User: The target is Protein LURP-one-related 7 from Arabidopsis thaliana: MADSETPYHPDPEDLRRIPVDLFASKKLPGLSSGDLGFADSSEHLVFILRKSSSSLKSLLDSSGVPLFSISRLHNGVWELHKGDVEKRKDLVLTVKRTSKRFSKTESEVSFAGESSENLVIKGVPFQKSCTIYSQDSIVAQTSLMYKLRQIYVGRSKFRLTIFPGSIDHSLVVAMVAIFLQG

The starting binder is a 122-residue nanobody: ELQLVESGGGLVQAGGSLTVSCAASGFTFDDYTMGWSRQAPGKERELVAGITSGGSTYYADTVKGRFTISRDNAKNTLYLQMNSLKPEDTAMYYCAADQYFDSSGWEYFDYWGQGTQVTVSG

Predicted starting complex, target first:
Amino acid sequence: MADSETPYHPDPEDLRRIPVDLFASKKLPGLSSGDLGFADSSEHLVFILRKSSSSLKSLLDSSGVPLFSISRLHNGVWELHKGDVEKRKDLVLTVKRTSKRFSKTESEVSFAGESSENLVIKGVPFQKSCTIYSQDSIVAQTSLMYKLRQIYVGRSKFRLTIFPGSIDHSLVVAMVAIFLQG
Amino acid sequence: ELQLVESGGGLVQAGGSLTVSCAASGFTFDDYTMGWSRQAPGKERELVAGITSGGSTYYADTVKGRFTISRDNAKNTLYLQMNSLKPEDTAMYYCAADQYFDSSGWEYFDYWGQGTQVTVSG
């Protein structure tokens, strides 16, 4: 009965609603030079962010299949489209900066479609810091990993924690990638 | 081939102002996060200021309100305007560049310049 307006629920085996961590790194097994990888706690790639040009990036799944293309418009608004950068399909969302005070930035995510509520992203992009809000709820949050606690190749990257909810993880990763770029 | 060349350092009186510049070549400047770090004698390097490819800025607490980082993508140049300088600001200032979200401090930037000396006398 709860969450009738939310189409996604965690697997019943995750009855405690444990958040999911993804670890961003440039140095992961199977990752091509120049890519940024998002891996699970077992170091398996889940998503890959790949630059196609100065204004275009692709978000790929672990098999290298394009999920979204990310582009920055002349006016500083970012667009997320389904599909590859060469075969863009439907617009999924836009991200627009709404506030900037010194290092702190706020952005608004607007979904394509009639009934979606906007999301708010707040943080400090340079410090790899952002939190995505849906009204009063936190959807996802990044945290820095210090080199002394880094388990992989010792690079101080960031951890993305995605809280249980209705928003697809690939969309969360795309929004984070957009916000941290600028 | 990638090069970062700092300039504009020098001697300045306390309370004065100075702008240092970093000329960049050999890469697509617009795609990079840029930063300034500094190292005073006998101290560790510290990140002073940063600016993402999208223009979001960062400042260390010790310089906030006094220093301004900016970039001119048409000229492939990074700037640091330093106002209200103090003797504690005396350091070698280094330009740094990083392509992705890989930096949380100066030691994680992929590329570095040779530095320009800033000396603030009381």
């Amino acid at each position: 009965m709860a969450d009738s307006e939310t189409p996604y629920h965690p697997d019943p085996e995750d009855l405690r609603r444990i958040p999911v961590d993804l670890f961003a790194s440039k140095k992961l097994p199977g990752l091509s030079s120049g890519d940024l990888g998002f891996a699970d706690s077992s170091e398996h790639l889940v998503f890959i962010l790949r630059k196609s040009s100065s204004s275009l990036k692709s978000l790929l799944d672990s098999s290298g299949v394009p999920l979204f293309s990310i582009s920055r418009l002349h006016n500083g608004v970012w667009e997320l489209h389904k599909g590859d950068v060469e075969k863009r399909k439907d617009l999924v969302l836009t991200v627009k900066r709404t506030s900037k005070r010194f290092s702190k930035t706020e952005s608004e995510v607007s979904f394509a479609g009639e009934s979606s509520e906007n999301l708010v992203i707040k943080g400090v992009p340079f410090q790899k810091s952002c939190t995505i809000y849906s009204q009063d709820s936190i959807v996802a949050q990044t945290s820095l990993m210090y080199k002394l606690r880094q388990i992989y190749v010792g690079r101080s990257k960031f951890r993305l924690t995605i809280f249980p909810g209705s928003i697809d993880h690939s969309l969360v990763v795309a929004m984070v990638a957009i916000f941290l770029q600028g | 081939e990638l090069q970062l060349v700092e300039s504009g350092g020098g001697l300045v009186q306390a309370g004065g102002s100075l702008t240092v510049s970093c000329a960049a070549s050999g890469f697509t400047f617009d795609d990079y996060t840029m930063g300034w770090s500094r190292q005073a004698p006998g101290k560790e390097r510290e990140l002073v200021a940063g600016i993402t490819s999208g223009g979001s800025t960062y400042y260390a607490d010790t310089v906030k309100g006094r220093f301004t980082i900016s970039r001119d993508n048409a000229k492939n140049t990074l700037y640091l305007q330093m106002n209200s300088l103090k003797p504690e600001d005396t350091a070698m200032y280094y330009c740094a560049a990083d392509q992705y979200f890989d930096s949380s401090g100066w030691e994680y930037f992929d590329y570095w310049g040779q530095g320009t000396q800033v000396t603030v006398s009381g």

How does it sit on the target?

Model: The prediction cannot place it reliably. Every structure and binding outcome here comes from computation, not experiment. Residues are numbered sequentially along each chain, not by an antibody scheme.

User: What does Tyr100Thr/Ser103Trp do in the binder's CDR3?

Model: The predicted effect is neutral: the variant fares as poorly as the start. Removing one aromatic ring and adding another further along leaves the placement uncertain, so neither mutation is kept.

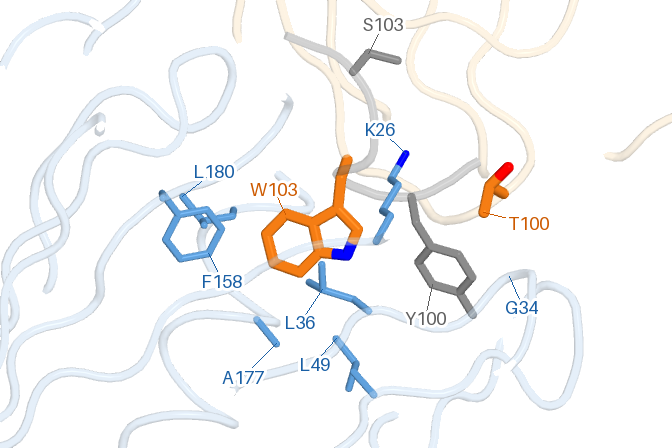
Tyr100Thr/Ser103Trp with target Leu36, Leu49 and Phe158, the old binder overlaid on the new pose (old side chains gray, new orange, target residues blue). Dashes in these pictures mark polar contacts in a single prediction; some don't hold up in repeat predictions, and the text doesn't count them.

User: And Thr33Ala, in CDR1?

Model: Again, no predicted change. Trimming threonine to a methyl group yields no dependable pose, and the start remains the working design.

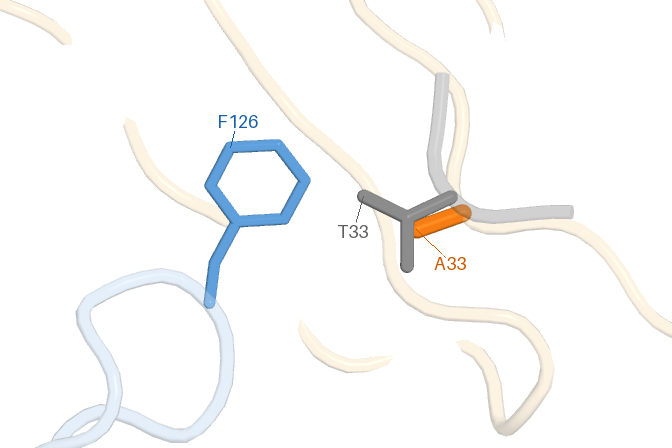
Thr33Ala with target Phe126.

User: What about the pair Thr33Ala/Tyr100Leu?

Model: This brings a predicted gain and becomes the working design. Since Ala33 alone did nothing, leucine appears to help in this background, though the pose is still too uncertain to show why.

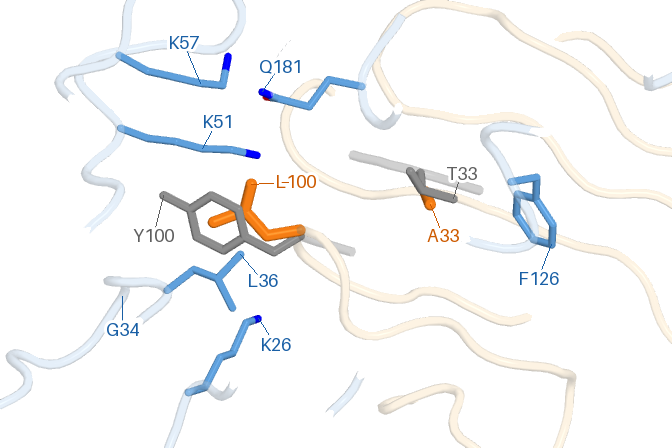
Thr33Ala/Tyr100Leu with target Gly34, Leu36, Lys51 and Phe126.

User: How does Leu100Trp/Phe101Tyr/Trp106Tyr fare in CDR3?

Model: The predicted effect is about neutral, so the working design stands. This set of aromatics also fails to settle the binder, leaving no contacts to interpret.

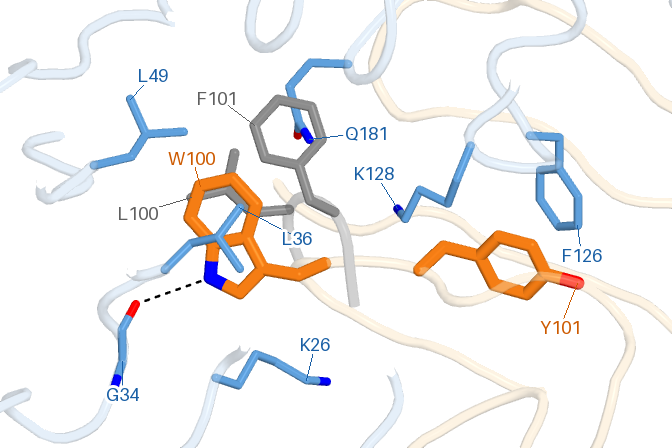
Leu100Trp and Phe101Tyr with target Leu36, Leu49 and Lys128, the old binder overlaid on the new pose.

User: And Leu100Tyr/Asp102Gly, in the same loop?

Model: A large predicted gain makes this the working design. A defined pose emerges, in which the restored Tyr100 hydrogen-bonds to the target backbone at Gly34, Leu49 and Lys51 and also rests against Asp35, Leu36 and Lys57. The backbone of binder Gly102 bonds to target Lys128.

This variant differs from Thr33Ala alone only by Asp102Gly, which points to the glycine as decisive here. It may permit a loop shape that aspartate disfavors, letting the neighboring rings reach the target.

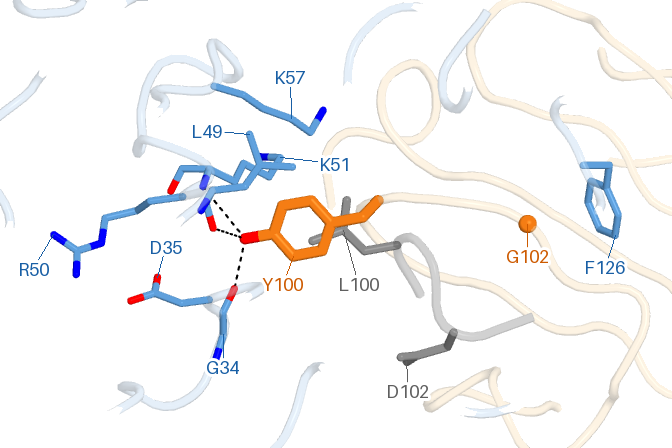
Leu100Tyr/Asp102Gly with target Gly34, Leu49, Lys51 and Lys57.

User: What happens with Gly55Asp/Phe101Tyr/Gly102Asp, across CDR2 and CDR3?

Model: The predicted effect is strongly negative, and the variant is dropped. Binder Phe101 occupied a largely hydrophobic patch including target Leu36, Phe158, Ala177 and Leu180, whereas tyrosine touches only Phe126 and Lys128. Binder Asp102 trades the backbone bond to target Lys128 for a salt bridge with Lys26, while binder Tyr108 loses its hold on that lysine. Binder position 55 keeps its backbone bond to target Lys100.

A hydroxyl may suit the patch poorly, and aspartate may distort the loop, but their effects are not separated.

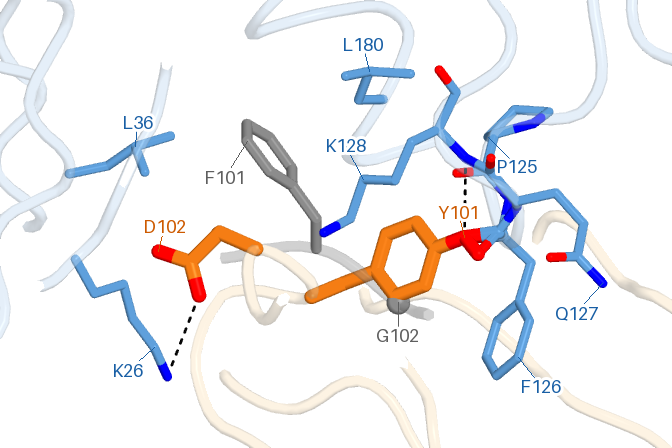
Phe101Tyr and Gly102Asp with target Lys26, Leu36, Phe126 and Lys128.

User: What about Ser103Glu in the binder's CDR3?

Model: It gives a slight predicted loss, so serine stays. Glutamate gains a salt bridge to target Lys26 and contact with Ser156, but the backbone pairing with target Phe126 disappears, as does binder Gln99's bond to target Gly34. The new charge pair apparently does not quite repay those losses.

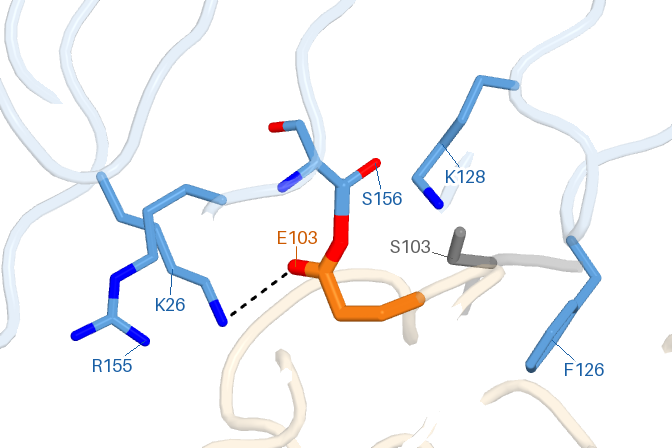
Ser103Glu with target Lys26, Phe126 and Ser156.

User: And Glu107Gln, further along CDR3?

Model: The predicted effect is negative, and glutamate is retained. Binder Glu107 lay against target Arg155 and formed a salt bridge with it, while glutamine makes no lasting contact. The side chains are similar in size, so the missing charge is the likely cause, although contacts also shift elsewhere.

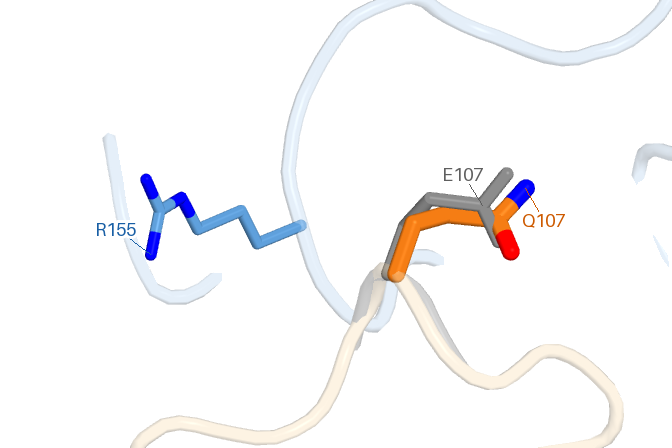
Glu107Gln with target Arg155.

User: How about Gly35Ala/Tyr100Trp, in CDR1 and CDR3?

Model: There is essentially no predicted change, and neither is adopted. Binder Ala35 only grazes target Phe126. Tryptophan extends the packing to target Lys26 and Arg50 and keeps the bond to Gly34, but loses those to Leu49 and Lys51. Extra surface may offset the lost hydrogen bonding.

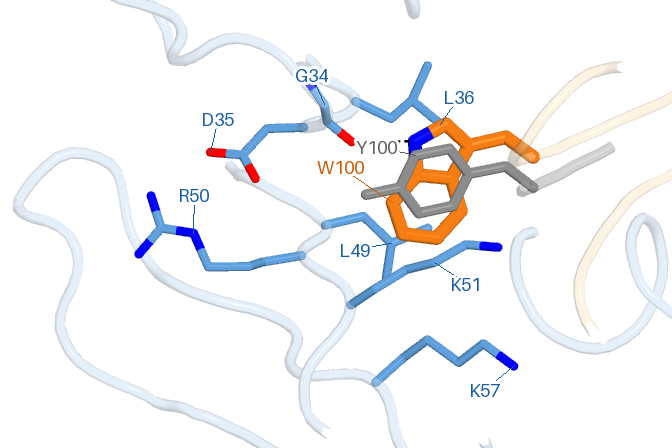
Tyr100Trp with target Gly34, Leu49, Arg50 and Lys51.

User: What does Ala33Val/Phe101Tyr/Gly102Asp do in those loops?

Model: It produces a large predicted loss and is discarded. The binder no longer has a reliable placement, so Phe101's hydrophobic contacts and Gly102's backbone bond are no longer seen. Both variants containing Phe101Tyr/Gly102Asp fare much worse, which implicates that pair, though the bulkier valine may contribute.

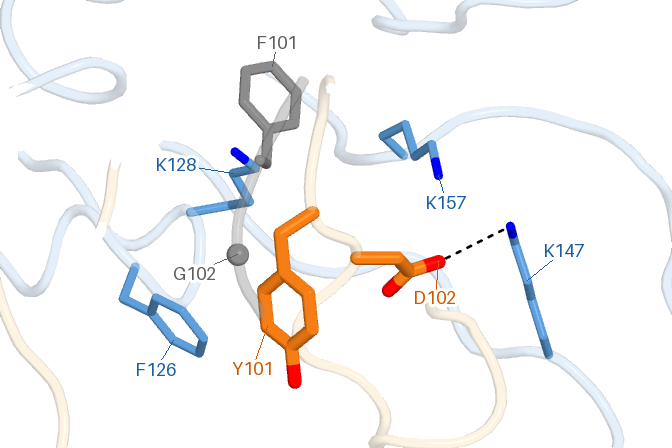
Phe101Tyr and Gly102Asp with target Phe126, Lys128, Lys147 and Lys157, the old binder overlaid on the new pose.

User: And Asp30Tyr, in CDR1?

Model: The predicted effect is slightly positive, and this becomes the working design. Aspartate reached target Arg72 only through a backbone hydrogen bond. Tyrosine preserves that, adds a side-chain bond and lies against the arginine, while binder Asp31 loses its packing with target Lys51. Aromatic rings often pair well with arginine's flat charged group, which may explain the edge.

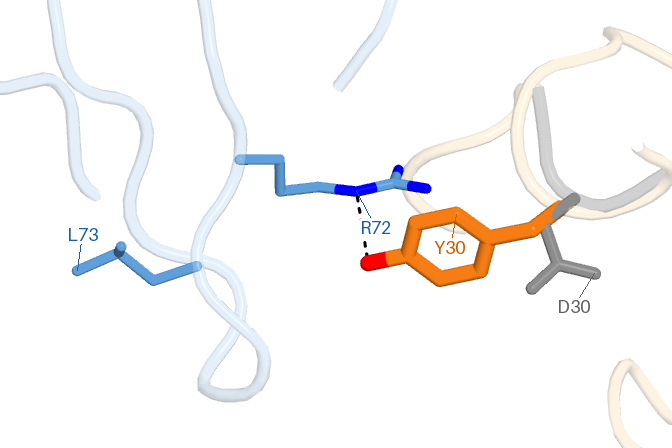
Asp30Tyr with target Arg72 and Leu73.

User: What comes of Asp98Glu/Gly105Leu in CDR3?

Model: The prediction is about level, so the working design is unchanged. Either acid at binder position 98 forms a salt bridge with target Lys26, and Leu105 adds contact with target Tyr152. Meanwhile, CDR2 loses hydrogen bonds to target Gln181 and Lys100, perhaps cancelling any benefit.

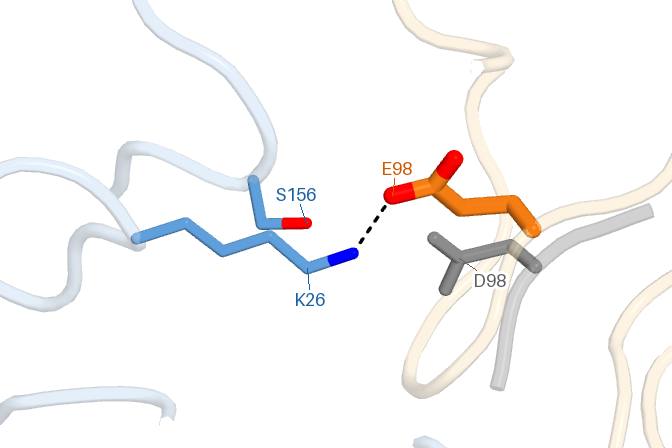
Asp98Glu with target Lys26 and Ser156.

User: What about Tyr100Trp by itself?

Model: Neither a clear gain nor a loss is predicted, and tyrosine stays. Tryptophan again keeps the bond to target Gly34 and gives up those to Leu49 and Lys51, while adding packing against Arg50 and Lys51. The site seems to accept either ring.

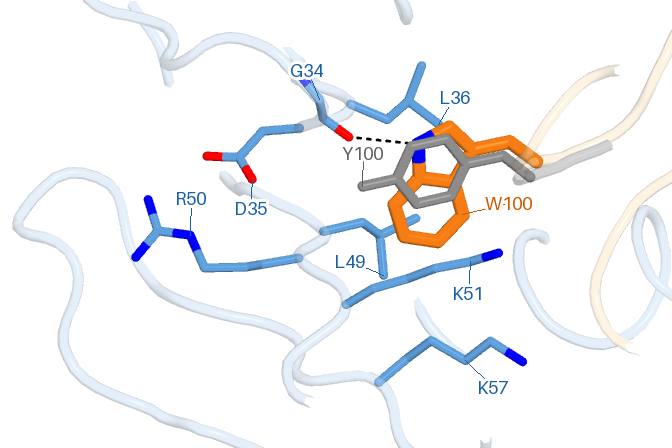
Tyr100Trp with target Gly34, Leu36, Arg50 and Lys51.

User: And Phe27Arg/Ser53Glu, in CDR1 and CDR2?

Model: The predicted effect is roughly neutral, so neither carries forward. Binder Arg27 bonds to target Ser55, where phenylalanine had no stable contact. Binder Glu53 replaces serine's hydrogen bonds to target Arg72 with salt bridges to Arg72 and Lys57. However, binder Tyr30, Thr52 and Ser56 lose hydrogen bonds, suggesting an even exchange.

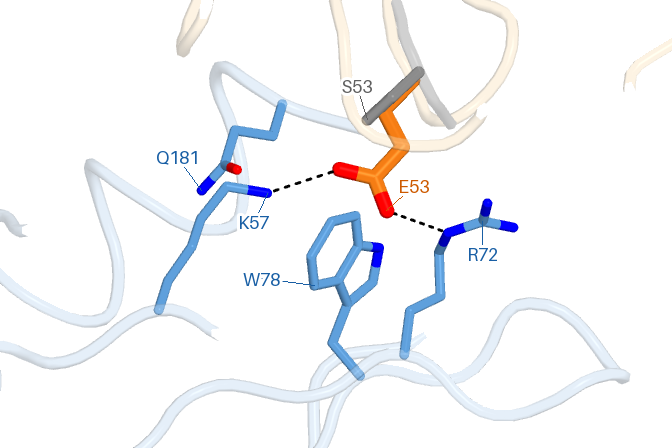
Ser53Glu with target Lys57, Arg72, Trp78 and Gln181.

User: How does Ser53Glu/Tyr100Trp fare?

Model: It shows no appreciable predicted change and is not kept. Here binder Glu53 forms no salt bridge, holding target Arg72 and Gln181 through backbone bonds, so its charge pairing looks dependent on context. Binder Trp100 once more reaches target Arg50 while losing tyrosine's bonds to Leu49 and Lys51.

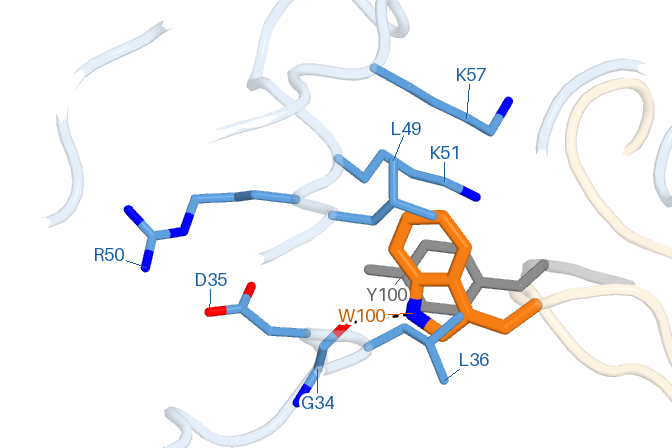
Tyr100Trp with target Gly34, Leu49, Arg50 and Lys57.

User: Which design is best overall?

Model: The one carrying Asp30Tyr/Thr33Ala/Asp102Gly, with a confidently modelled interface and a large predicted gain over the start: ELQLVESGGGLVQAGGSLTVSCAASGFTFYDYAMGWSRQAPGKERELVAGITSGGSTYYADTVKGRFTISRDNAKNTLYLQMNSLKPEDTAMYYCAADQYFGSSGWEYFDYWGQGTQVTVSG

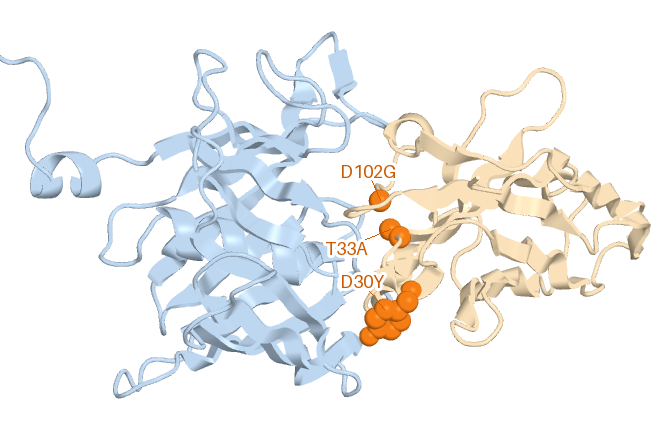
The whole final complex, target pale blue and binder pale orange, with side chains that differ from the start as orange spheres.

User: What does this target want from a binder?

Model: The predictions favor an aromatic pair in CDR3 followed by glycine. Binder position 100 takes tyrosine or tryptophan, both able to pack and to bond to the backbone of target Gly34. Binder Phe101 covers the hydrophobic patch around target Leu36, Phe158 and Leu180, and binder Gly102 probably lets the loop fit.

They also favor acidic residues facing target Lys26 and Arg155. In the final model, binder Asp98 and Asp110 supply those salt bridges. Binder Glu107, preferred to glutamine earlier, now rests against target Gly154.

In CDR1, tyrosine at 30 offers a slight predicted gain beside target Arg72, while Ala33 is carried along without a demonstrated benefit of its own. Small CDR2 residues from Thr52 to Ser56 hydrogen-bond around target Arg97, Gln181 and Gly182, and binder Leu47, Tyr58 and Phe109 provide nonpolar surface for target Phe126.

The predictions argue against aspartate at binder position 102, including alongside tyrosine at 101, against glutamine at 107 and, mildly, against glutamate at 103. Added salt bridges bring no predicted gain here when existing hydrogen bonds are lost in exchange.